# Substitutions in a minibinder against a ferritin-like protein

The target was a ferritin-like domain-containing protein from a Gammaproteobacteria bacterium.

Target sequence: MKVETLGHLVAWSGAVHRELAERLSTAAERAEDGPSKWFIEYSAKHEAKMAEEIAGLDRSVDGKARATWLYDWLDHPPQPPERITGDATGDLSFNAISRAVFEVHNQIMSTFQQLLPRADIPEAKELIEQAINLEEGHTRQMAQQMNRIHDM

Starting binder sequence: HSEEELEEAEEELQNALPTFIFLYQYFMAALQSFIKAAEKFKKSGGSKKAKKKLKKQGKWLIKALKVLIEAFKDLIEAAKEV

All structures and binding changes were predicted computationally, and none was confirmed by measurement.

## Step 1: T19N/L23F

The short version for T19N/L23F: likely no change, so the starting design remained the current lead. Binder Thr19 and Leu23 had both rested against target Arg148. Asn19 instead hydrogen-bonded to target Gln144 and Gln145, while the larger Phe23 covered Gln145, Arg148 and Ile149. Losses elsewhere, including the salt bridge from binder Lys56 to target Glu32, may have offset these gains.

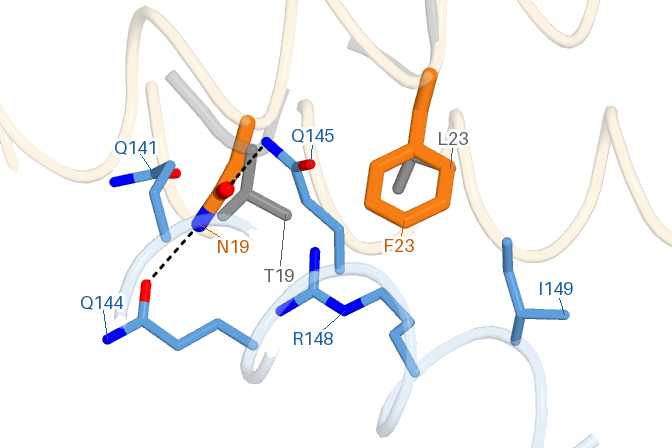
T19N/L23F near target Gln144, Gln145, Arg148 and Ile149, with old side chains gray, new ones orange and target residues blue. These views use one predicted model apiece and draw its polar contacts as dashes; the discussion ignores those that don't recur across predictions.

## Step 2: L23K/A29N

Once L23K/A29N was made, the predicted interaction was severely undermined, and the pair was dropped. Binder Leu23 had touched target Arg148, and Ala29 had sat against target Trp38. The variant could not be placed reliably, so its contacts were unknown. A positive charge beside arginine, or a larger polar group against tryptophan, could have been responsible.

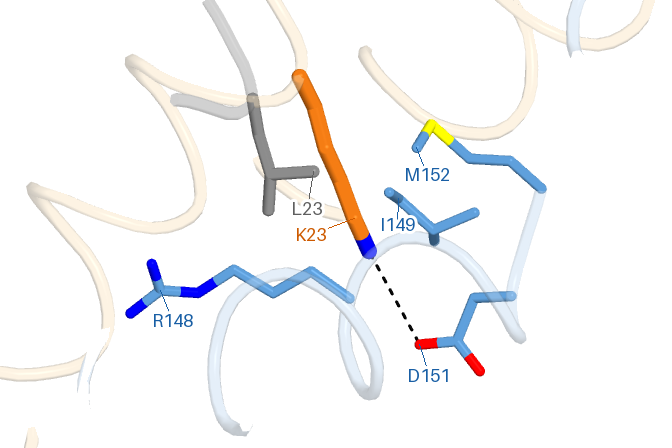
L23K with target Arg148, Ile149, Asp151 and Met152.

## Step 3: Q25E/K63D

The modelled interaction between the target and the Q25E/K63D variant was essentially unaffected, and the current lead stood. Binder Glu25, like the glutamine before it, only grazed target Trp38 and Tyr42. Binder Asp63 gave up the lysine's hydrogen bond to the backbone of target Asp151 and leaned on Met152, suggesting that position 63 did not need a positive charge.

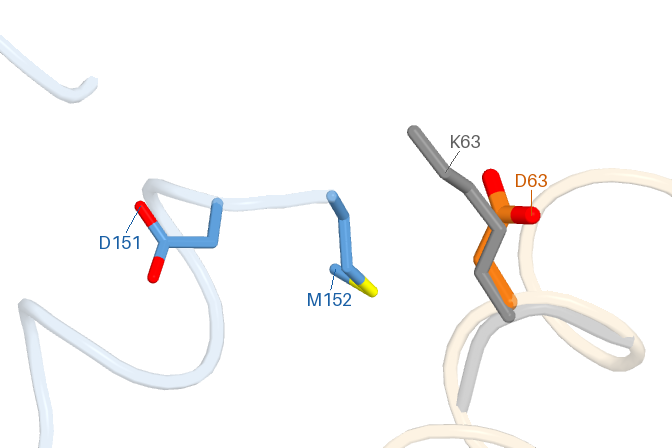
K63D beside target Asp151 and Met152.

## Step 4: F22N/Y26I

With F22N/Y26I, binding was expected to fall far below that of the current lead, and neither substitution was kept. Binder Phe22 had packed against target Trp38, Tyr42, Gln145 and Ile149. Asn22 hydrogen-bonded to Gln145 but no longer reached Trp38 or Ile149. Binder Ile26 retained the tyrosine's contacts with target Trp38, Ile149 and Met152 but lost Pro35. New hydrogen bonds apparently could not replace aromatic coverage of this largely nonpolar patch.

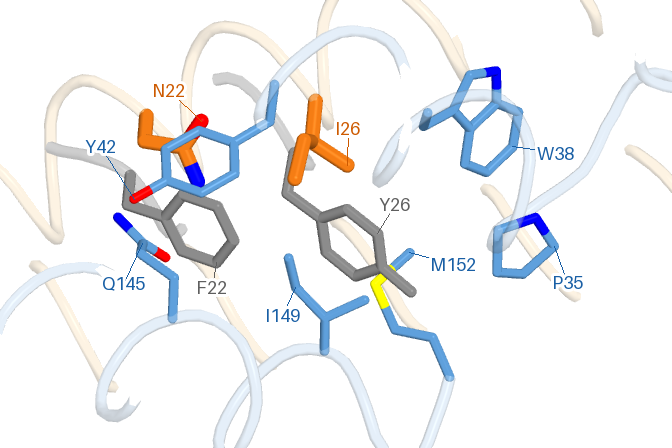
F22N/Y26I among target Pro35, Trp38, Tyr42, Gln145, Ile149 and Met152.

## Step 5: L23Q/W60L

Under L23Q/W60L, interaction with the target was predicted to be disfavoured, and the variant was set aside. Binder Gln23 kept the leucine's contact with target Arg148, added Ile149 and hydrogen-bonded to the Gln145 backbone. Binder Trp60 had spanned target Gly34, Pro35 and Trp38, whereas Leu60 reached only Pro35. The Lys56 salt bridge to target Glu32 also disappeared. Losing the broad indole ring was a plausible cause, though it was not tested alone.

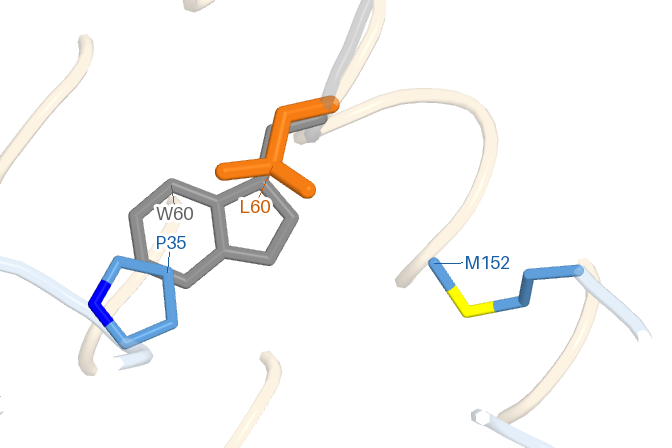
W60L near target Pro35 and Met152, with the old binder laid onto the new pose.

## Step 6: F22H/Y26A

The short version for F22H/Y26A: likely much worse binding, so the current lead was retained. Binder Phe22 and Tyr26 had jointly covered target Trp38 and Ile149, and no dependable binding geometry emerged without them. A smaller, more polar ring at 22 and a mere methyl group at 26 probably left too little hydrophobic surface to bury.

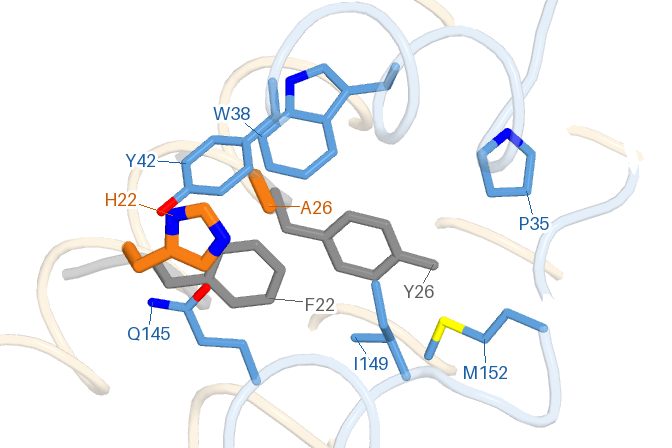
F22H/Y26A laid onto the earlier design's pose, near target Pro35, Trp38, Tyr42 and Ile149.

## Step 7: Q25I/A71I

Once Q25I/A71I was made, the computed interaction weakened, and the pair was discarded. Binder Gln25 had brushed target Trp38 and Tyr42, and Ile25 brushed only Trp38. Binder Ile71 stayed as marginal to target Arg148 as the alanine had been, while binder Thr19 lost its contact with that arginine. The added hydrophobic bulk brought no new packing, but these small shifts did not clearly explain the decline.

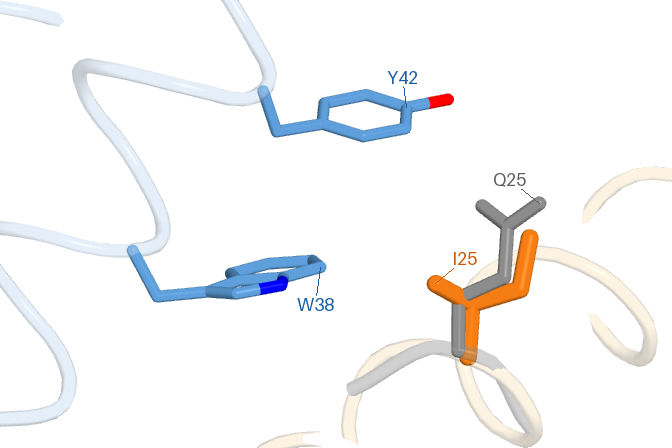
Q25I next to target Trp38 and Tyr42.

## Step 8: L23A/K63R

The predicted interaction between the target and the L23A/K63R variant was about the same, leaving the current lead in place. Shortening binder Leu23 to alanine removed its contact with target Arg148, which binder Val67 picked up. Binder Arg63 lay against target Met152 instead of bonding to the Asp151 backbone. Together with step 1, this suggested that position 23 tolerated nonpolar side chains of quite different sizes.

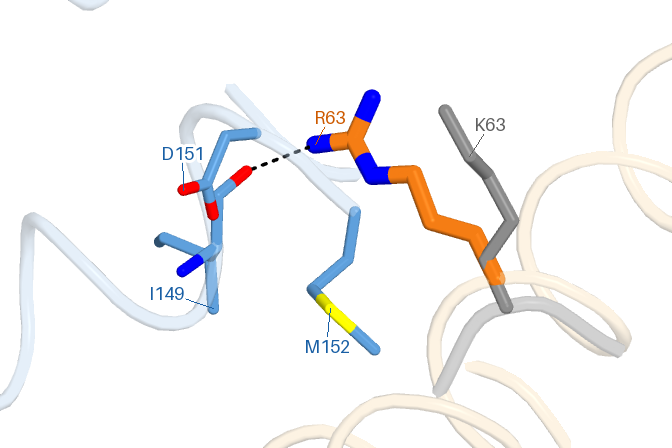
K63R with target Ile149, Asp151 and Met152.

## Step 9: A29T/A64M

With A29T/A64M, binding was expected to drop sharply, and the variant was not carried forward. Binder Ala29 had packed against target Trp38, while Ala64 had no stable contact with the target. The variant's placement was too uncertain to interpret. Branched threonine may have crowded Trp38, as asparagine may have in step 2, although methionine could also have disturbed the binder's own packing.

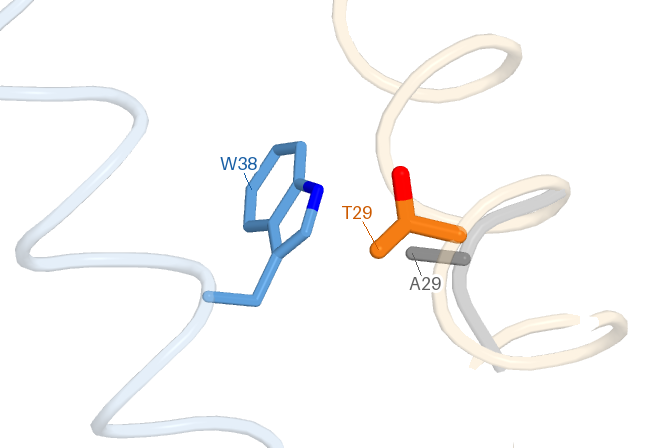
A29T laid onto the earlier design's pose, beside target Trp38.

## Step 10: Y26R/K63Y

Under Y26R/K63Y, interaction with the target was predicted to be strongly disfavoured, so the current lead held. Binder Tyr26 had lain against target Pro35, Trp38, Ile149 and Met152, and Lys63 had bonded to the Asp151 backbone. No trustworthy complex was obtained for the variant. Charged arginine seemed a poor match for the tyrosine's nonpolar surroundings, but its effect could not be separated from that of Tyr63.

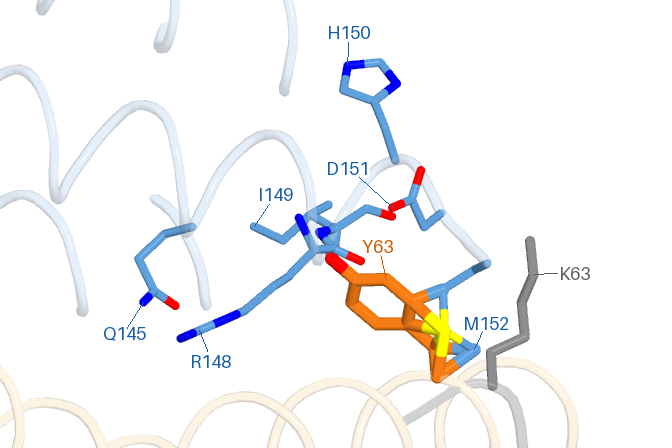
K63Y near target Arg148, Ile149, His150, Asp151 and Met152.

## Step 11: A71V/D74G

The short version for A71V/D74G: likely worse binding, and neither substitution was adopted. Binder Val71 packed against target Arg148, which the alanine had only skimmed, but Gly74 abolished the salt bridge from binder Asp74 to that arginine. Nonpolar contact seemed a poor exchange for the charge pair, and glycine may also have loosened the binder's second helix.

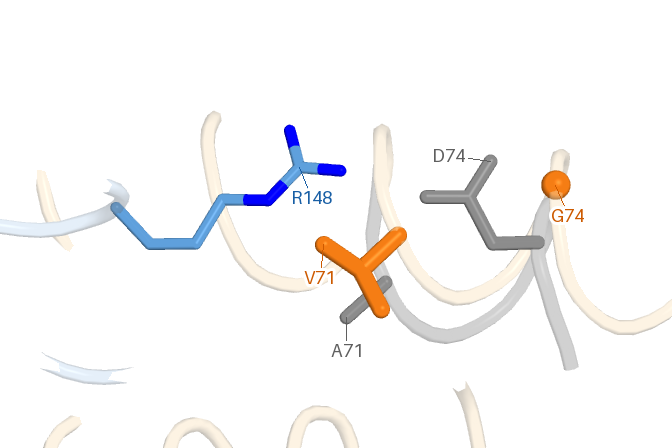
A71V/D74G around target Arg148.

## Step 12: F22H/E70D

Once F22H/E70D was made, the predicted interaction deteriorated greatly, and the pair was dropped. Binder Phe22 had been central to the interface, whereas Glu70 had scarcely reached target Arg148. The variant had no reliable placement. Because Tyr26 was intact this time and E70D was conservative and peripheral, suspicion fell mainly on the polar histidine at 22.

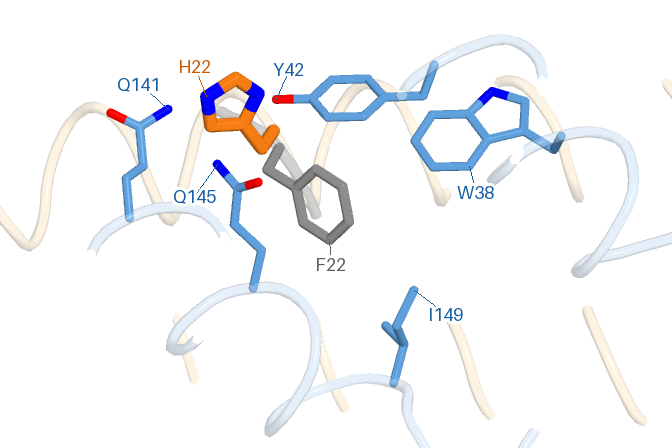
F22H laid onto the earlier design's pose, near target Trp38, Tyr42, Gln145 and Ile149.

## Step 13: E11Q/A29G

The modelled interaction between the target and the E11Q/A29G variant benefited, and this variant became the current lead. Binder position 11 made no lasting target contact as either glutamate or glutamine. Gly29 touched target Trp38 more lightly than the alanine had. Meanwhile, binder Lys36 formed a salt bridge with target Asp33, and Lys53 hydrogen-bonded to the Asp33 backbone. Removing the methyl group may have let the binder settle nearer that loop, consistent with steps 2 and 9, though neither substitution was tested alone.

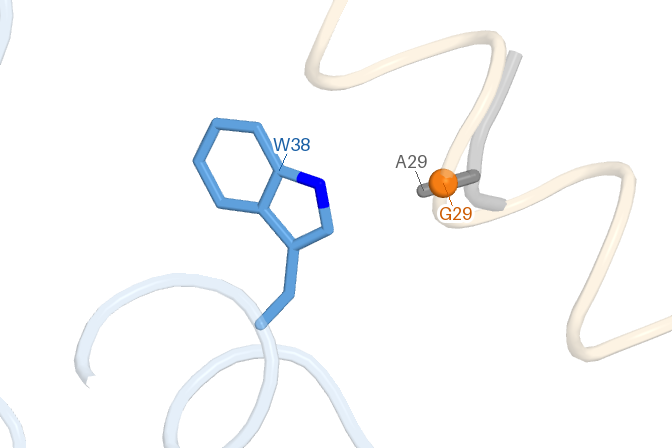
A29G beside target Trp38.

## Step 14: T19S/K63H

With T19S/K63H, binding was expected to increase over the current lead, and both substitutions were carried forward alongside E11Q/A29G. Binder Ser19 made only glancing contact with target Arg148, where the threonine had packed. In the step 13 design, binder Lys63 had rested on target Met152. His63 packed against Ile149, Asp151 and Met152 and hydrogen-bonded to Asp151. A compact ring able to do both plausibly suited this partly polar edge, although Ser19 may have contributed.

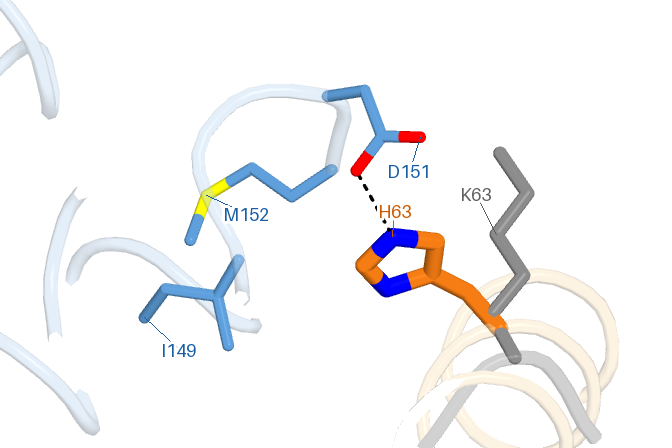
K63H with target Ile149, Asp151 and Met152.

## Step 15: A30G/L65F

Under A30G/L65F, interaction with the target was predicted to be disfavoured, and the step 14 design remained the current lead. Neither binder position contacted the target consistently before or after, and binder Trp60 even gained a contact with target Met152. The contacts therefore did not explain the result. A glycine next to Gly29, or the bulkier Phe65, might have unsettled the helices.

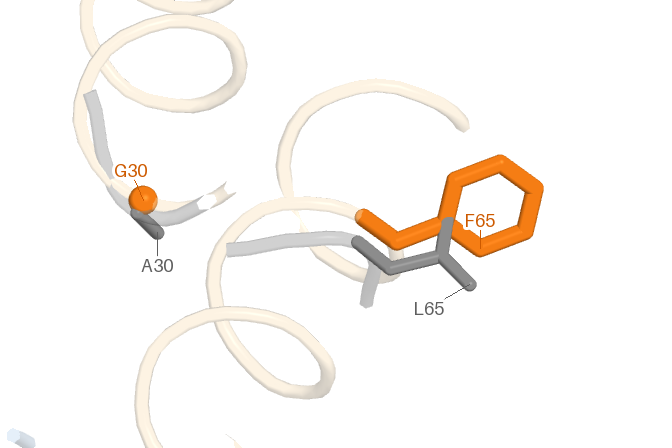
A30G/L65F, with no target residue close enough to be drawn.

## Step 16: F22Q/K36H

The short version for F22Q/K36H: likely far worse binding, so the pair was discarded. Binder Gln22 kept contact with target Tyr42 and Gln145 and hydrogen-bonded to the latter, but lost the phenylalanine's packing on Trp38 and Ile149. Binder His36 gave up the lysine's by then faint contact with target Asp33. As in step 4, extra hydrogen bonding to Gln145, here also from binder Ser19, apparently failed to compensate for the missing ring.

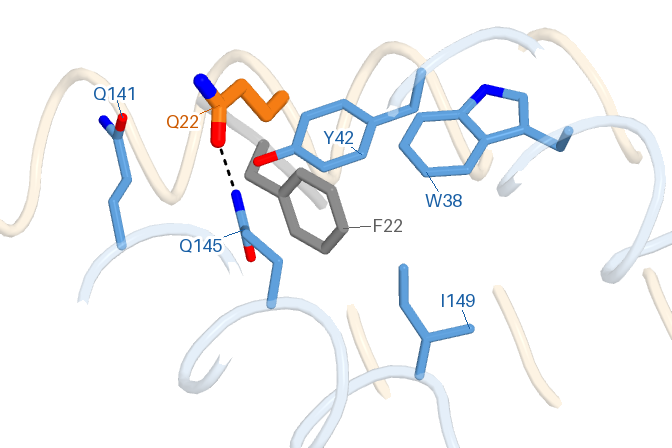
F22Q among target Trp38, Tyr42, Gln145 and Ile149.

## Step 17: H63N/E81K

Once H63N/E81K was made, the computed interaction was undermined, and the current lead was kept. Binder Asn63 touched only target Met152, losing the histidine's packing on Ile149 and Asp151 and its hydrogen bond to Asp151. Binder position 81 had no persistent target contact with either charge. This supported a role for His63 in step 14, although the charge reversal could have acted indirectly.

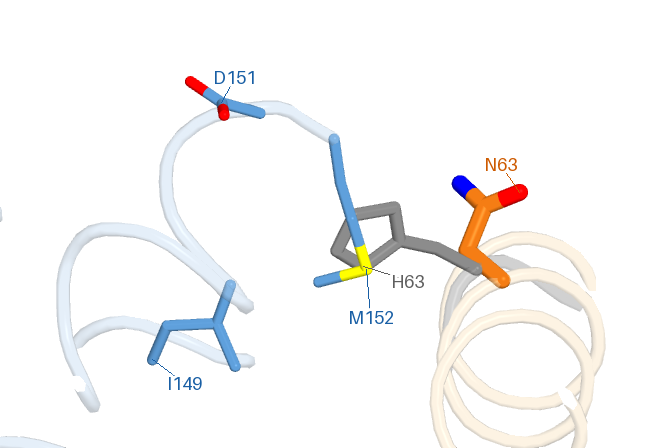
H63N near target Ile149, Asp151 and Met152.

## The resulting design

The best design overall came from step 14 and carried E11Q/T19S/A29G/K63H. It was predicted to bind far better than the starting design, with a confidently modelled interface.

Final binder sequence: HSEEELEEAEQELQNALPSFIFLYQYFMGALQSFIKAAEKFKKSGGSKKAKKKLKKQGKWLIHALKVLIEAFKDLIEAAKEV

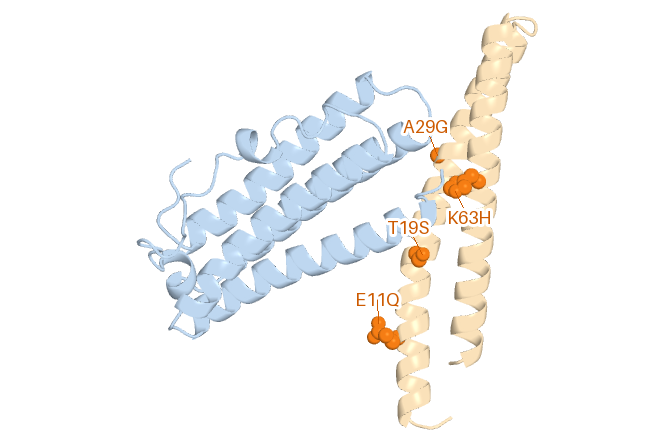
The whole final complex, with the target pale blue, the binder pale orange and the side chains that differ from the start as orange spheres.

## What the predictions favoured

The predictions favoured aromatic binder residues around target Trp38: Phe22 reaching Tyr42, Gln145 and Ile149, Tyr26 reaching Pro35 and Ile149, and Trp60 covering Gly34 and Pro35. Every variant with a polar residue at 22 or a non-aromatic one at 26 fared far worse. Position 29 appeared to need a minimal residue, with glycine in the best design.

At the rim, they favoured His63 against target Ile149, Asp151 and Met152, and an acidic Asp74 opposite target Arg148. Binder Lys56 paired with target Glu32 and Gln57 bonded to the Asp33 backbone, though neither was varied. Position 19 accepted small polar residues, and position 23 accepted nonpolar ones.

The changes to avoid, inferred from paired substitutions, were trading aromatic packing for hydrogen bonds, enlarging position 29, removing the acid at 74 and adding peripheral bulk that gained no packing.